Nanobody mutations at a mixed polar and nonpolar site on YbgC

A protein surface that mixes nonpolar side chains with acids and bases poses a chemical problem: a binder must cover the oily patches while compensating every charge that it strips of water. The site considered here, formed by strands and loops of the acyl-CoA thioester hydrolase YbgC, was of this kind, and the binder was a nanobody. All structures and binding outcomes below came from a model; none was measured.

Target sequence: MSKMLFRWPIRVYYEDTDASGVVYHARYLFFYERARTEMLREKGYNQQYMLDKQVGFVVSRMTIDYRKPAKLDDQLVVESEIMSIRGASLTFIQRIVDCKGLVISNAECLVVCVNSSQMKPIALPKSIVAEFK

Starting nanobody: QVQLVETGGGLVQPGGSLRLSCTASGFTFKDYTTTWYRQAPGKQRELVAVIFAGDGRTNYTDSVRGRFTISRDNTKNMVYLQMNSLKPEDTAVYYCNVGVRESWGQGTQVTVSS

Residues were numbered sequentially along each chain, not by an antibody scheme. Mutations were always in the binder, and each mutant was compared with the parent sequence, meaning the best design up to that point.

V to A at position 50, in CDR2, made computed binding fall sharply. The valine had rested against target M83 and I93, and with alanine the model could not place the binder reliably. The smaller side chain probably left this nonpolar patch poorly covered.

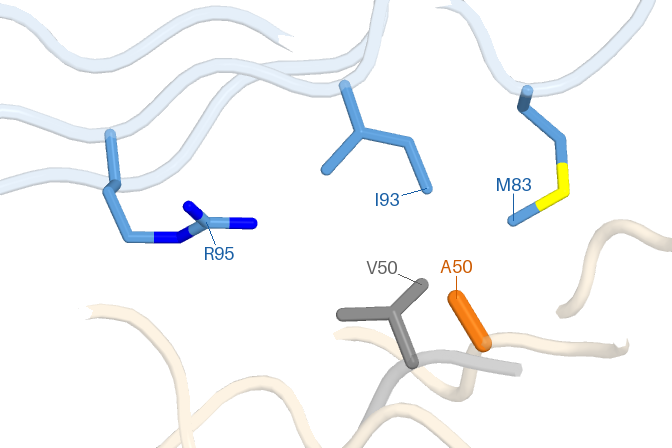
V to A at position 50 beside target M83, I93 and R95, with the old side chain gray, the new one orange and target residues blue. Throughout, dashed lines are the polar contacts of just the one model drawn; the discussion ignores those that don't recur across predictions.

V to A at position 100, in CDR3, was favored by the calculation. Valine had made no consistent contact, whereas alanine lay against target L5 and R7, and binder Y37 now reached target M4. Less bulk may have let the loop settle closer. This mutant became the parent sequence.

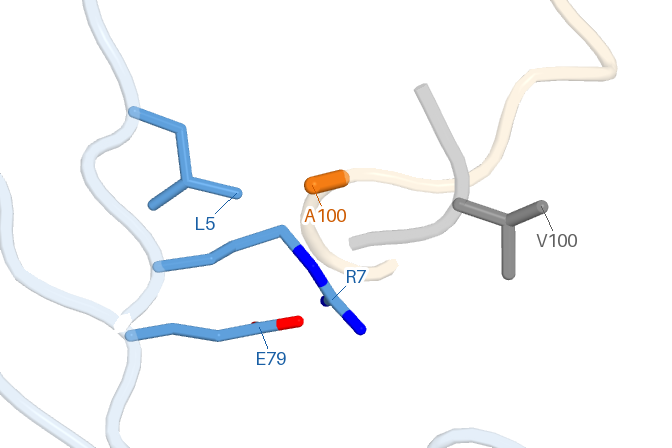
V to A at position 100, with target L5, R7 and E79.

With N to L at position 59, in CDR2, the nanobody was predicted to bind far worse. Asparagine had touched target M83 while hydrogen bonding to target E108. Leucine, though similar in size, cannot form that bond, which may explain why no dependable complex emerged.

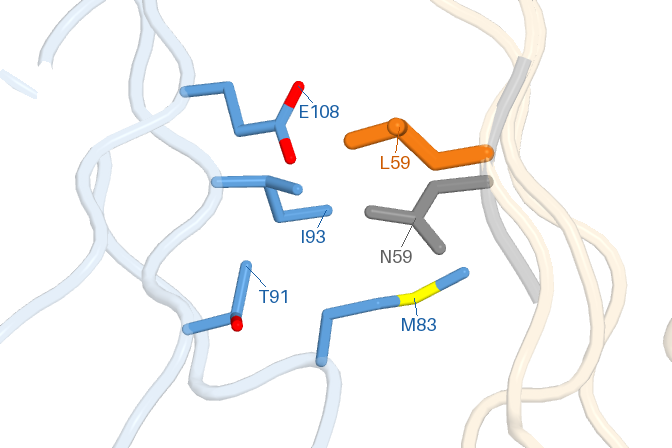
N to L at position 59, with target M83, T91, I93 and E108.

T to S at position 35 together with R to Y at position 57 was strongly disfavored by the calculation. The threonine had only grazed target E81 and R95, while the arginine had formed a salt bridge with target E108. The mutant's placement was uncertain. Losing the charge was a plausible cause, but the mutations were not separated.

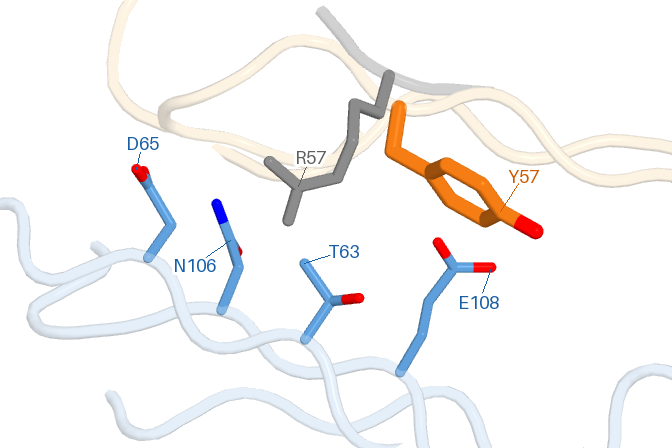
R to Y at position 57, overlaid on the earlier design's pose, with target T63, D65, N106 and E108.

D to L at position 31, in CDR1, left the nanobody much less likely to bind, by the model. Aspartate had paired with target R67, rested on target L102 and made a backbone hydrogen bond to target V103. Leucine offered just a backbone hydrogen bond to target R67. Binder Y32 also left target G101 and L102, and binder T33 shifted its packing from target R95 to N106, suggesting a displaced loop.

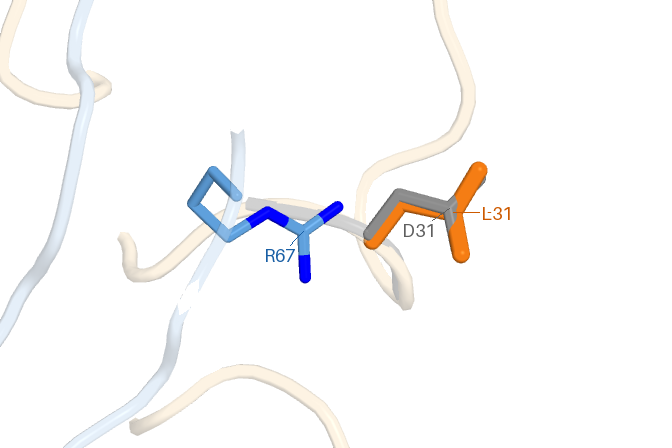
D to L at position 31 near target R67, with the old binder overlaid on the new pose.

Computed binding went down with F to N at position 52, in CDR2. The ring had spanned target I93, N106 and E108, of which asparagine kept only N106, presumably for lack of surface. Binder T33 also lost its hydrogen bond to target N106, and binder A100 its contact with target R7.

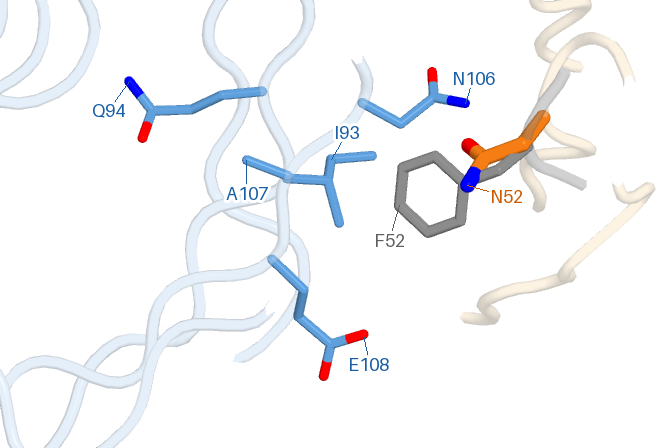
F to N at position 52, with target I93, N106 and E108.

A mutant combining N to V at position 59 and R to E at position 101 was predicted to bind far worse, and had no reliable orientation. Valine could not replace the hydrogen bond to target E108. The arginine had merely brushed target K100 and G101, although its charge reversal may also have contributed.

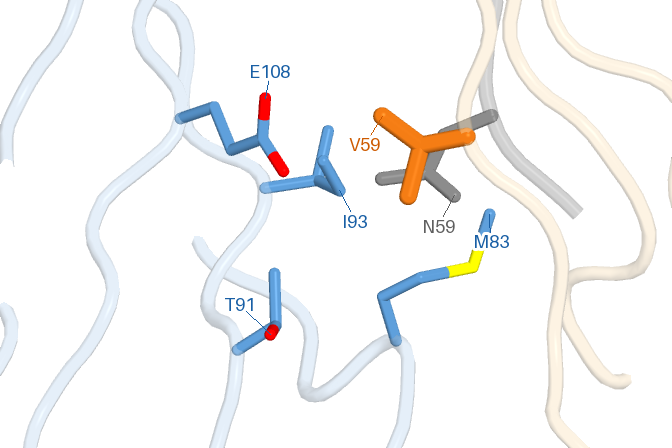
N to V at position 59, with target M83, T91, I93 and E108.

T to H at position 33 with F to M at position 52 sent computed binding steeply down. Threonine had leaned on target R95 and hydrogen bonded to target N106, a residue that the phenylalanine also covered. No trustworthy structure resulted, and neither mutation could be singled out.

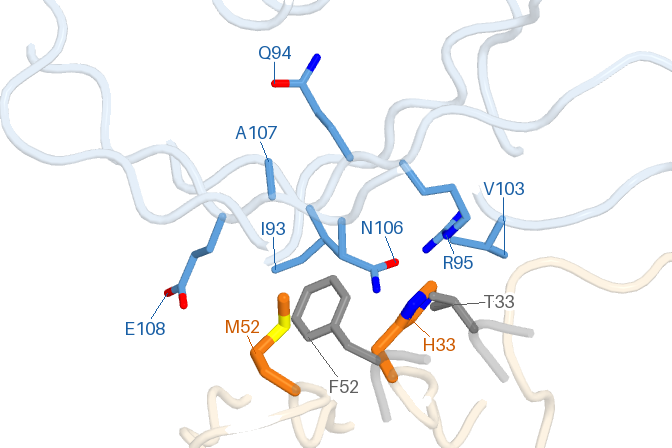
T to H at position 33 and F to M at position 52, with target I93, R95, N106 and E108.

D to V at position 31 was disfavored by the calculation. Valine only grazed target R67, without the aspartate's salt bridge or backbone bond. Packing shifted elsewhere: binder T61 gained target M83, for example, while binder F52 lost target I93. As with leucine, removing the acid appeared to unsettle the interface.

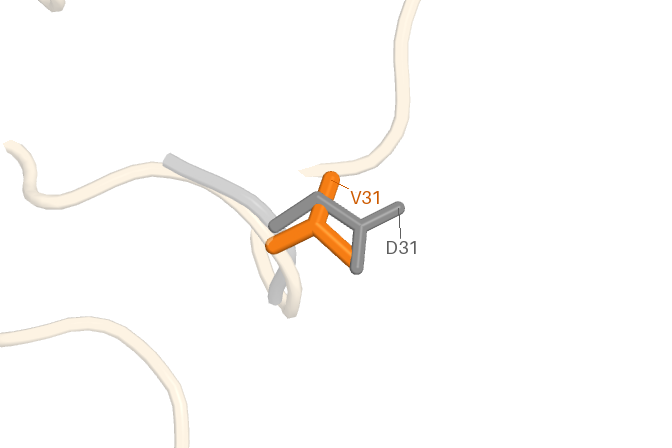
D to V at position 31, with the old binder overlaid on the new pose.

N to I at position 59 made binding far less likely, by the model, which found no convincing arrangement. Like leucine and valine, isoleucine could not donate a hydrogen bond to target E108, so this position seemed to need polarity despite adjoining target M83.

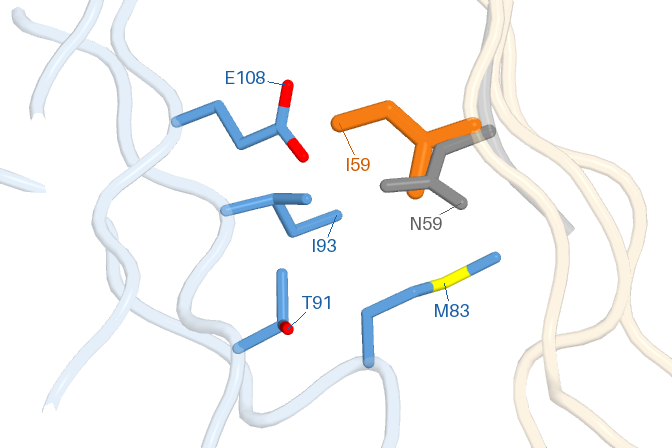
N to I at position 59, with target M83, T91, I93 and E108.

K to F at position 30 with D to G at position 55 raised computed binding. Lysine and phenylalanine alike made only glancing contact with target R67. The aspartate had sat near another acid, target D65, whereas glycine was uncharged and just skimmed target R67. Relief of repulsion was a reasonable explanation, though neither mutation was tested alone. Both entered the parent sequence.

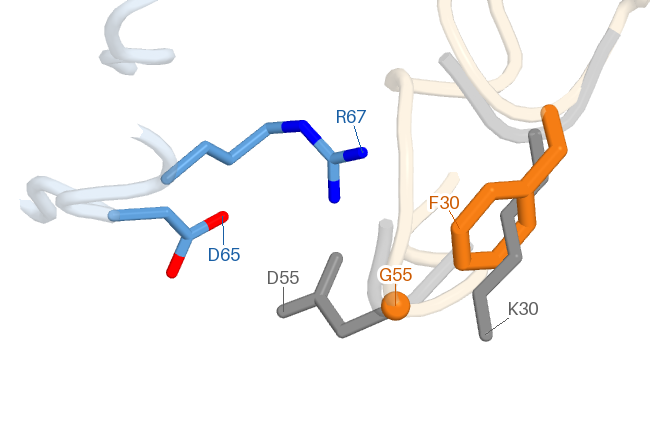
K to F at position 30 and D to G at position 55, with target D65 and R67.

The mutant with Y to Q at position 32 was predicted to bind worse. Tyrosine had lain across target G101 and L102, which glutamine scarcely reached. The backbone bond between binder D31 and target V103 disappeared, as did the contact of binder A100 with target R7. The ring may have helped seat CDR1.

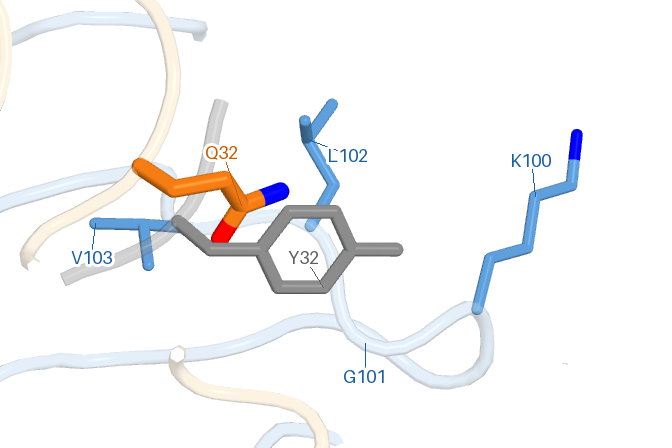
Y to Q at position 32, with target K100, G101, L102 and V103.

Computed binding dropped greatly with R to E at position 57 and R to M at position 101. Binder R57 had formed salt bridges with target D65 and E108; glutamate instead brought a negative charge near D65. Position 101 gave up only a faint contact with target K100, making repulsion at position 57 the likelier, though unproven, cause. Binder F52 and A100 also parted from target E108 and R7, respectively.

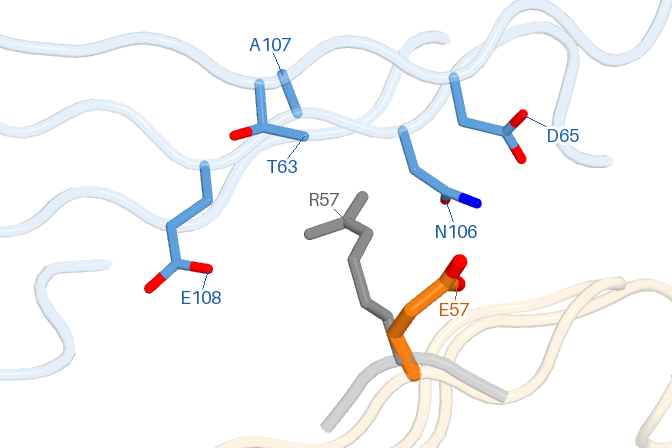
R to E at position 57, with target T63, D65, N106 and E108.

R to H at position 57 was disfavored by the calculation. A hydrogen bond to target E108 replaced the salt bridges, while binder F52 gained target A107 and binder A100 lost target R7. Shorter and mostly neutral, histidine was probably a poorer partner for the target's acids.

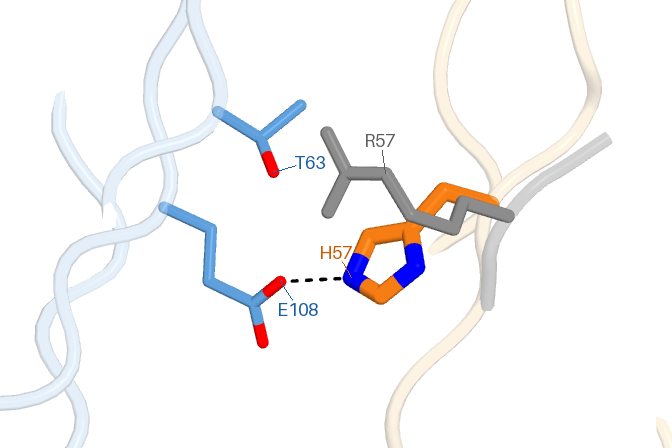
R to H at position 57 near target T63 and E108, with the old binder overlaid on the new pose.

T to M at position 58 with G to N at position 99 made the nanobody less likely to bind, by the model. Position 58 remained marginal to target E108. Where glycine had made little contact, asparagine met target R95 and hydrogen bonded to the backbone of target G101, but binder A100 lost target R7. These mixed changes did not clearly explain the outcome.

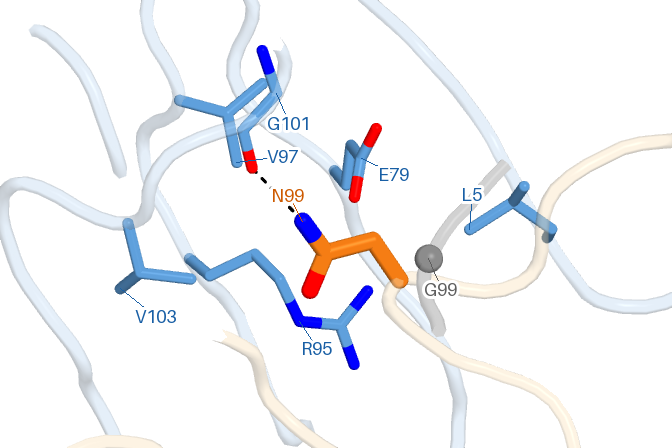
G to N at position 99, with target L5, E79, R95 and G101.

With T to D at position 33, the nanobody was predicted to bind better. Aspartate preserved the packing on target R95 and the hydrogen bond to target N106, and added a salt bridge with R95, the probable source of the gain. Target N106 also exchanged a hydrogen bond with the backbone of binder A53 for one with binder R57. The mutation was carried forward.

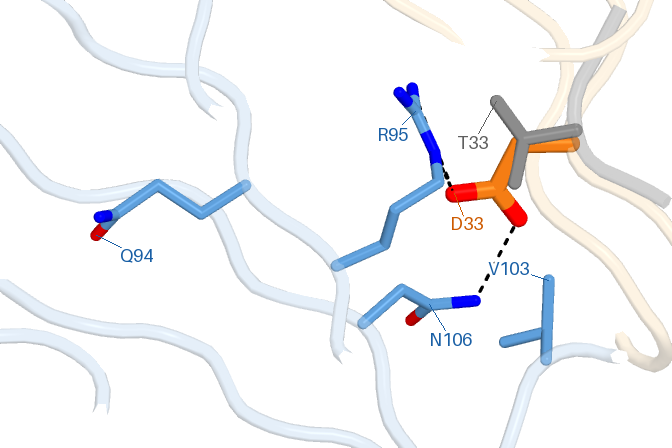
T to D at position 33, with target Q94, R95, V103 and N106.

F to M at position 52, on its own, lowered computed binding. Methionine retained target I93 and N106 but not E108, and binder Y37 lost target M4. A flexible chain apparently covered this surface less well than a flat ring.

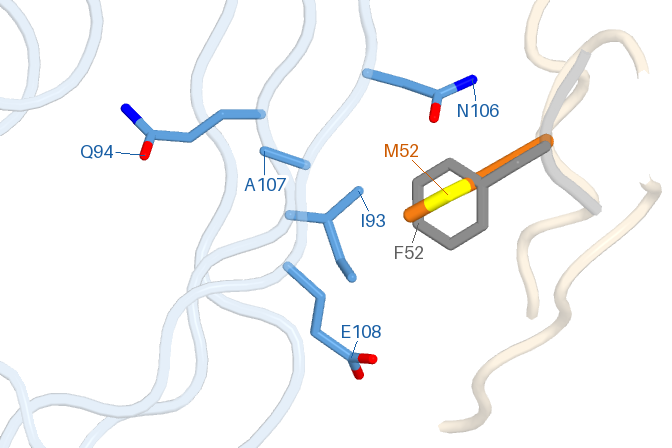
F to M at position 52, with target I93, N106 and E108.

The best design overall carried K to F at position 30, T to D at position 33, D to G at position 55 and V to A at position 100. It was predicted to bind far better than the starting nanobody, and its interface was modelled with confidence.

Final nanobody: QVQLVETGGGLVQPGGSLRLSCTASGFTFFDYDTTWYRQAPGKQRELVAVIFAGGGRTNYTDSVRGRFTISRDNTKNMVYLQMNSLKPEDTAVYYCNVGARESWGQGTQVTVSS

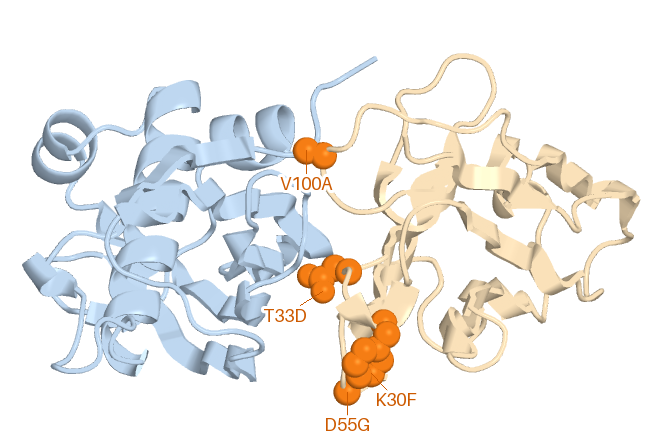
The final complex, with the target pale blue, the binder pale orange and side chains that differ from the start as orange spheres.

Taken together, the predictions favored nonpolar packing surrounded by well-matched polar groups. Binder V50 and F52, with framework L47, covered the patch formed by target M83 and I93, and binder Y32 lay on target G101 and L102. The model preferred aspartate at position 33 against target R95, arginine at 57 against target D65 and E108, and asparagine at 59 as a hydrogen bond donor. It also preferred aspartate at 31, although the final structure kept its backbone bond to target V103 without the earlier salt bridge. Small residues suited position 100 and, less certainly, 55. Framework Y37 and D62 engaged target E81 and R86, respectively, but were never varied. The changes to avoid, by these predictions, were nonpolar residues at 31 or 59, a smaller side chain at 50, loss of the rings at 32 or 52, loss of the positive charge at 57 and, probably, acids near target D65.